The antibody Fv in this series covered two mostly helical patches on its target, a bacterial DNA-binding transcriptional regulator of the MarR family. One was an acidic stretch near the C-terminus, and the other joined a pair of aromatic side chains to the face of a neighbouring helix.

Target sequence: MVKKTRGGTLLSQVHQVCGRVWNKILRENDMADLEGARGRIIFALWGKDGVPIKTLCEKTSLDKSTLTGIIDRLERDGYVERKSSETDKRSTLISLTGKEQEFAKIIQKVSTQMNKIFYKGFSDDEIIQFEEMLARILENCKEAE

Starting Fv: VH: QVQLQESGPGLVKPSETLSLTCTVSGFSADSGVWHWVRQAPGKGLEWLGVISSRGATRYNTPFTSRLTISVDTSKNQFSLKLSSVTAADTAVYYCAREDDNLLEHWGQGTLVTVSS VL: EIVLTQSPDFQSVTPKEKVTITCRASQSVLFGLHWYQQKPDQSPKLLIKHLSELQSGIPSRFSGSGSGTDFTLTINSLEAEDAATYYCQQNFYLLLTFGQGTKLEIK

Predicted structure:
Amino acid sequence: MVKKTRGGTLLSQVHQVCGRVWNKILRENDMADLEGARGRIIFALWGKDGVPIKTLCEKTSLDKSTLTGIIDRLERDGYVERKSSETDKRSTLISLTGKEQEFAKIIQKVSTQMNKIFYKGFSDDEIIQFEEMLARILENCKEAE
Amino acid sequence: QVQLQESGPGLVKPSETLSLTCTVSGFSADSGVWHWVRQAPGKGLEWLGVISSRGATRYNTPFTSRLTISVDTSKNQFSLKLSSVTAADTAVYYCAREDDNLLEHWGQGTLVTVSS
Amino acid sequence: EIVLTQSPDFQSVTPKEKVTITCRASQSVLFGLHWYQQKPDQSPKLLIKHLSELQSGIPSRFSGSGSGTDFTLTINSLEAEDAATYYCQQNFYLLLTFGQGTKLEIK
């Protein structure tokens, strides 16, 4: 017998509302350029040396035409550069230019501020228990892929 | 301000239980998040696990069947028990306090040798 | 499990040289990569948090940089007191891991 549960709905709501709060904090710190899909692309590229557009589509869950449009803007704004792949000349690799490092300290400030909002009123015990439960759900889902 | 000190037997026989206590001063053990980390001679650091002041724990995967971390706030202490030890468990054992998700405060460490 | 692989394992260095130590993560750890210094017979000490933020009291000759899976610790103009073993550590995932360490000795 499956009991009615609210966990999935609540996770979706938390993700949406926290996303809006994150974007608001980014705007307050003059980082509106990193809101939404632009930020997801930059974070997917962070620490990588040349990522194929196909891989970015997979990691960001964006279709190619949408992704390409955002990459065009990121390139214009100096965040990314395009290169042809040495192993497949028809493939385009996307790399960060290093401009994102200007915001590394601000991103940490924003993350700390978001963390304080997210866990406001939580005890350390509650945080450890909550994160362990989320990790178990994540593992269950990965096993079912 | 925060000071941590590990204590316990320096020698433990194989197959027995290694037991250590970390005594906290300058801060109450009833608030905070506390870690155990070990270092075999000549080797690197290995994270063992964490406990909150109310007893919520998380253990590193290789130790889940052998490791117990506990806290006693009335004594301002937290403890480690590692069962069924072998020579591979010979190490310096550190306790540490987490601050802002980082291990900022460490004890001096205590060497535990597992030998017949 | 997130494996952190440091390079080199050991380096003999001359004072005043620039030293670079690398750490590679098996998966992206974003900004959850930190550096510790351990001098002989001492406990580890936090040096750098969140890739590049120096801990209070750490000399400015230390710097950190990196990007998701590849990270560097740099010591500009090495001093004798910097002889130590250096560890990268990630806490982006719930199970904390350390690199195997890089030992620096002074020539």

At the start, the heavy chain and light CDR3 lay against the acidic stretch, from target D124 to E132, while light CDR1 and CDR2 covered target W46, I107 and Q108. Numbering is sequential along each chain and follows no antibody scheme. Nothing was measured experimentally; the structures and binding effects are all computational predictions. Each variant was built on the best design so far, called the reference, and compared with it.

## Variant 1: heavy 56 and 57

In the predictions, A to W at heavy position 56 with T to Y at heavy position 57 appeared to compromise binding severely. Both sites lie in CDR2, where heavy A56 had nestled against target D125, I128 and Q129, and heavy T57 had only grazed I128. The variant could not be placed reliably on the target. Tryptophan probably overfilled the space around the alanine, although the tyrosine may have contributed. Neither substitution was kept.

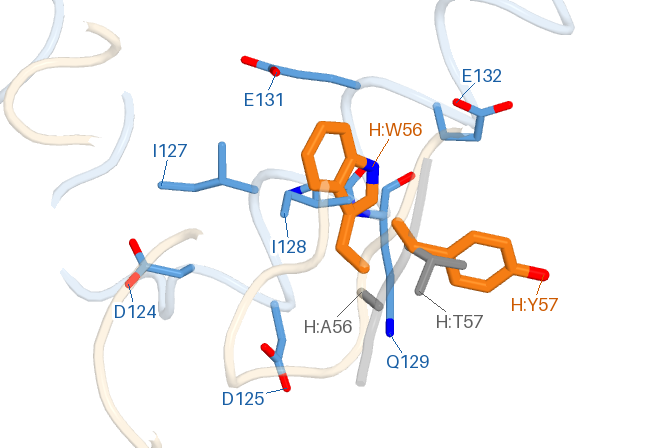
Heavy A56 to W and T57 to Y are overlaid on the reference pose, with old side chains gray, new ones orange and target residues, including D125, I128 and Q129, blue. Here and below, any dashes link polar atoms that lie close in one sampled model; the text counts only contacts that most of the models share.

## Variant 2: light 94

For L to I at light position 94, the computed binding outlook was strongly negative. This CDR3 leucine had rested against target E131, and with isoleucine no dependable pose emerged. The two residues are equally large and similarly hydrophobic, so shape may have mattered: isoleucine branches nearer the backbone. Leucine stayed.

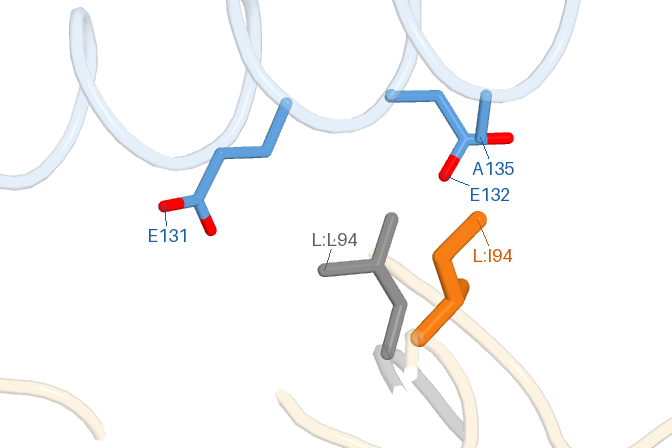
Light L94 to I is overlaid on the reference pose beside target E131, E132 and A135.

## Variant 3: heavy 54 and light 31

The variant combining R to G at heavy position 54 with F to R at light position 31 was predicted to lower affinity sharply. Heavy R54, in CDR2, had lain against target D125, and light F31, in CDR1, against target W46 and I107. The pair removed a positive side chain from the acidic patch and put a charge beside hydrophobic residues. Either could explain why the complex became uncertain, and both were dropped.

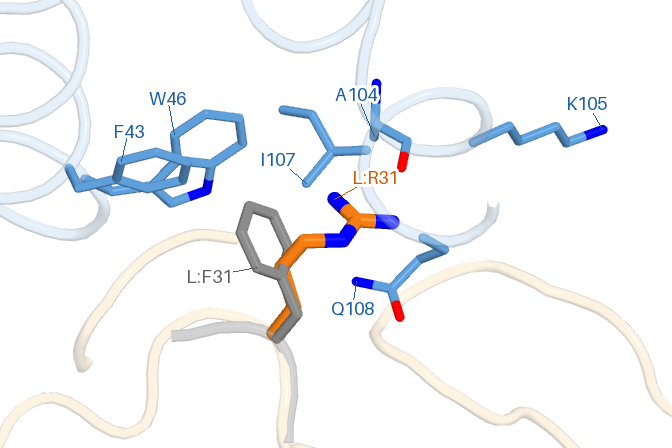
Light F31 to R is overlaid on the reference pose near target W46, A104, I107 and Q108.

## Variant 4: light 30

Following L to F at light position 30, the target was expected to be bound better than by the reference. Leucine at this CDR1 site had scarcely reached target F43, whereas phenylalanine packed against it. The longer, flat side chain plausibly made a better partner for the target's ring, enough to outweigh a lost contact between light framework S67 and target W46. This variant became the reference.

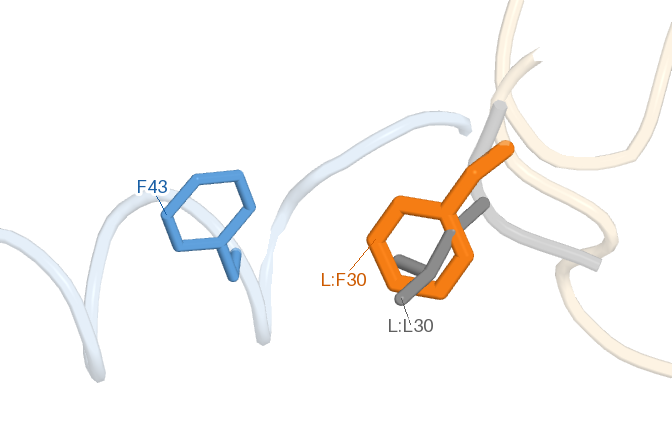
Light L30 to F is shown beside target F43.

## Variant 5: light 31

With F to L at light position 31, the design underperformed the reference in predicted binding. In the reference, the ring contacted target W46, A104, I107 and Q108, spanning two segments of the chain. Leucine is hydrophobic too, but probably lacked the broad face needed to cover them. Its own contacts were too uncertain to interpret, and phenylalanine was retained.

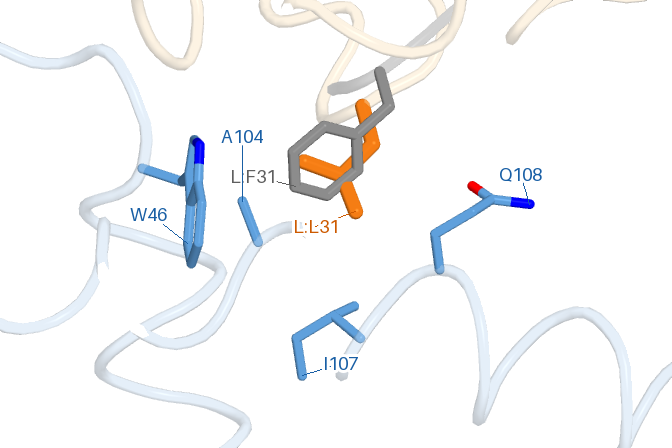
Light F31 to L is shown among target W46, A104, I107 and Q108.

## Variant 6: heavy 52

As modelled, S to D at heavy position 52 appeared to weaken binding greatly. This CDR2 serine had sat against target D124 and D125 and formed a hydrogen bond with D125. No trustworthy arrangement was found with aspartate, but repulsion from those two carboxylates is the natural inference. The reference was unchanged.

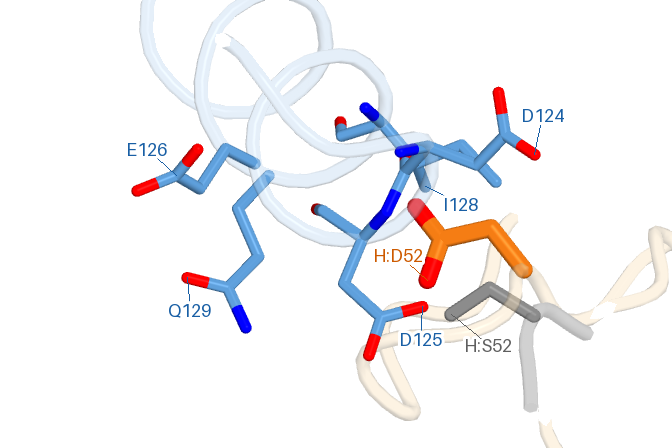
Heavy S52 to D is overlaid on the reference pose near target D124, D125 and I128.

## Variant 7: light 31

The predicted binding outlook for T in place of F at light position 31 was very poor. The ring's contacts with target W46, A104, I107 and Q108 gave way to an ill-defined complex. Threonine is shorter and more polar than leucine, and its larger penalty fits a need for extensive nonpolar surface here. It was not carried forward.

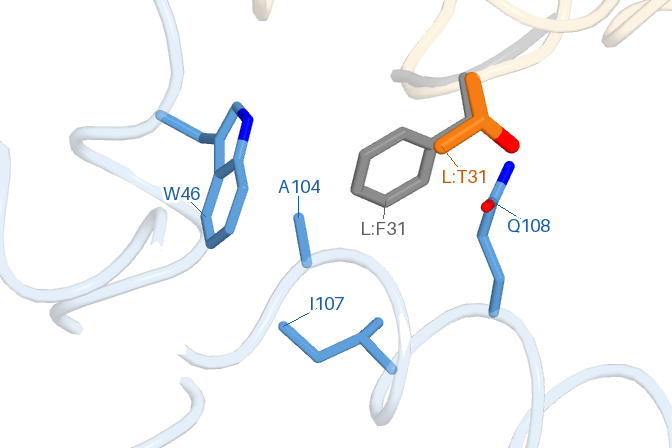
Light F31 to T is overlaid on the reference pose among target W46, A104, I107 and Q108.

## Variant 8: light 94

The substitution L to E at light position 94 was computed to be strongly affinity-lowering. Leucine's partner had been target E131, so glutamate would presumably have brought like charges together, though the model gave no reliable geometry. Since uncharged isoleucine also fared badly, losing leucine's particular fit may have mattered as much as charge. Leucine again stayed.

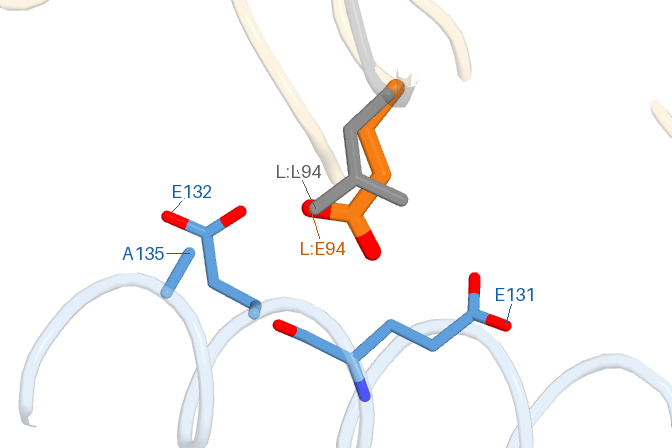
Light L94 to E is overlaid on the reference pose beside target E131, E132 and A135.

## Variant 9: heavy 54 and 55

After R to Y at heavy position 54 and G to R at heavy position 55, the target was predicted to be bound far worse than by the reference. Heavy R54 had leaned on target D125 and hydrogen-bonded to it through its backbone, while heavy G55 had just brushed it. The variant had no well-defined pose. Glycine permits backbone angles that other residues disfavor, so replacing it may have distorted the CDR2 turn, but the tyrosine's effect could not be separated. Both were discarded.

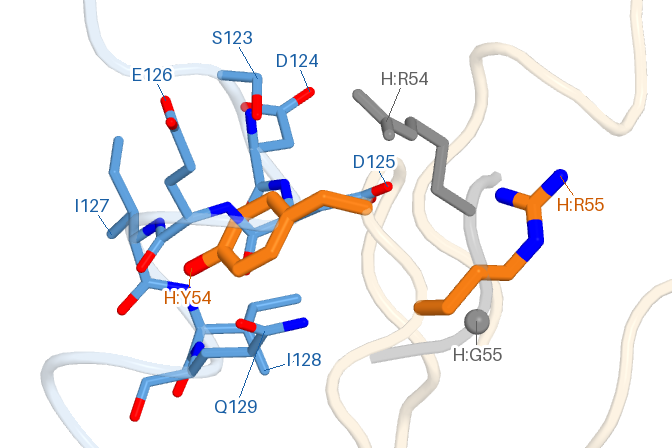
Heavy R54 to Y and G55 to R are overlaid on the reference pose along target S123 to Q129.

## Variant 10: heavy 58

With R to K at heavy position 58, predicted binding fell far short of the reference. This CDR2 arginine had formed salt bridges with target E131 and E132, packed against E132 and hydrogen-bonded to the backbone of target I128. Lysine preserved the charge, yet could not be positioned with confidence. Its single amino group probably could not serve several partners as the broad guanidinium had. Arginine was kept.

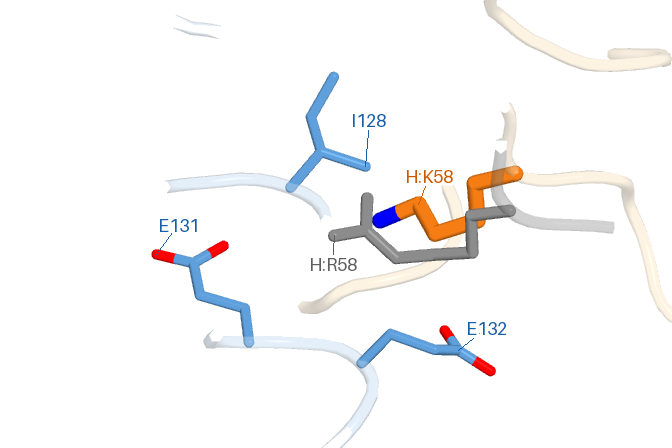
Heavy R58 to K is shown with target I128, E131 and E132.

## Variant 11: heavy 54 and 57

In the calculations, R to K at heavy position 54 with T to V at heavy position 57 appeared to boost binding. Lysine kept a positive side chain against target D125, although the backbone hydrogen bond was absent from this model. Valine, like threonine, only skimmed target I128, and it also lightly touched E132. These small shifts do not explain the gain, and neither substitution was tested alone. Both passed into the new reference.

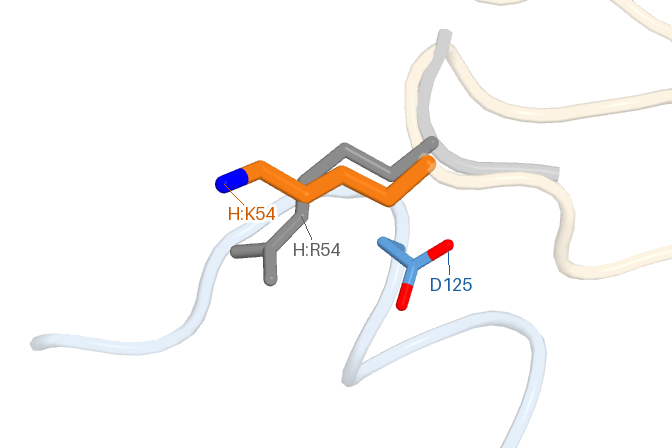
Heavy R54 to K is shown beside target D125.

## Variant 12: heavy 52

For S to A at heavy position 52, the modelled binding outlook was positive. Alanine gave up serine's hydrogen bond to target D125 but packed against both D124 and D125, and neighbouring heavy S53 gained a backbone hydrogen bond to D125. A small, uncharged side chain may have let the loop settle so that its main chain could engage the carboxylate, which also fits the poor result with aspartate. This variant became the reference.

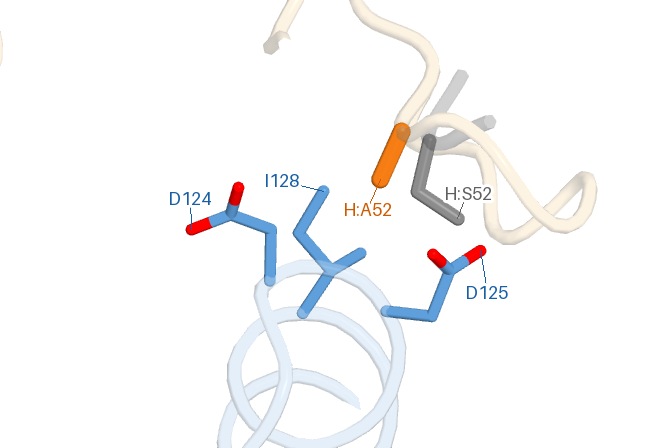
Heavy S52 to A is shown with target D124, D125 and I128.

## Variant 13: heavy 56

The variant with A to V at heavy position 56 was predicted to lower affinity. Valine retained the backbone hydrogen bond to target D125 and the packing against D125, I128 and Q129, and heavy R58 even gained contact with target I128. The contacts therefore do not account for the loss. Crowding is a possibility, consistent with the earlier tryptophan-containing variant. Alanine remained.

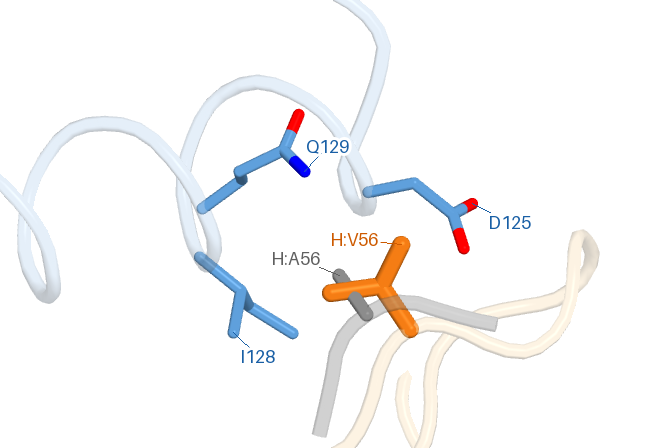
Heavy A56 to V is shown against target D125, I128 and Q129.

## Variant 14: heavy 33

Following V to Y at heavy position 33, the target was expected to be bound much more weakly than by the reference. This CDR1 valine had rested on target D124, and tyrosine left the binding mode unresolved. The ring may have been too large for the gap beside the helix. The substitution was not kept.

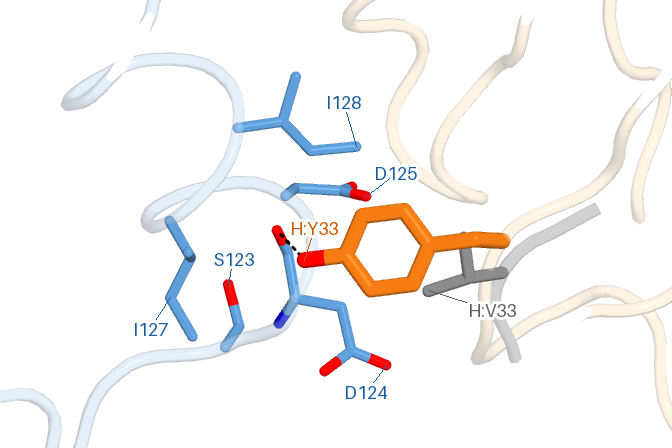
Heavy V33 to Y is overlaid on the reference pose near target S123, D124 and I127.

## What the predictions favored

The best design was variant 12, which carried light F30 and heavy A52, K54 and V57. Its predicted binding was far better than that of the start, and its interface was modelled with moderate confidence.

Final Fv: VH: QVQLQESGPGLVKPSETLSLTCTVSGFSADSGVWHWVRQAPGKGLEWLGVIASKGAVRYNTPFTSRLTISVDTSKNQFSLKLSSVTAADTAVYYCAREDDNLLEHWGQGTLVTVSS VL: EIVLTQSPDFQSVTPKEKVTITCRASQSVFFGLHWYQQKPDQSPKLLIKHLSELQSGIPSRFSGSGSGTDFTLTINSLEAEDAATYYCQQNFYLLLTFGQGTKLEIK

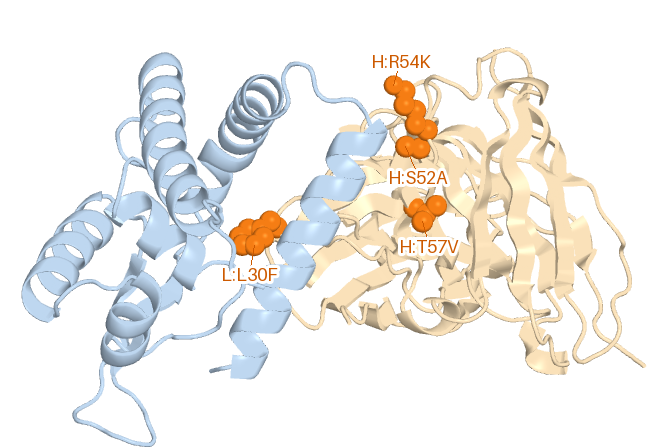
The final complex is shown with the target pale blue, the binder pale orange and the side chains that differ from the start as orange spheres.

On the acidic helix, the predictions favored a compact heavy CDR2 whose backbone, from positions 53 to 56, hydrogen-bonded to target D125. Alanine suited heavy 52 and 56, glycine remained at 55, and lysine at 54 and valine at 57 were supported only as a pair. Heavy 58 called for arginine, which in the final model held target E132 and the backbone of I128. Alongside, valine at heavy 33 and leucine at light 94 fitted against target D124 and E131, respectively.

On the other patch, the predictions favored aromatic rings: light F30 against target F43 and W46, and light F31 across target W46, A104, I107 and Q108. Light H50 also met target Q108 but was never varied. The models argued against acidic side chains facing the acidic helix, added bulk at heavy 33 or 56, and smaller side chains at light 31. Even conservative substitutions at heavy 58 and light 94 carried large predicted costs.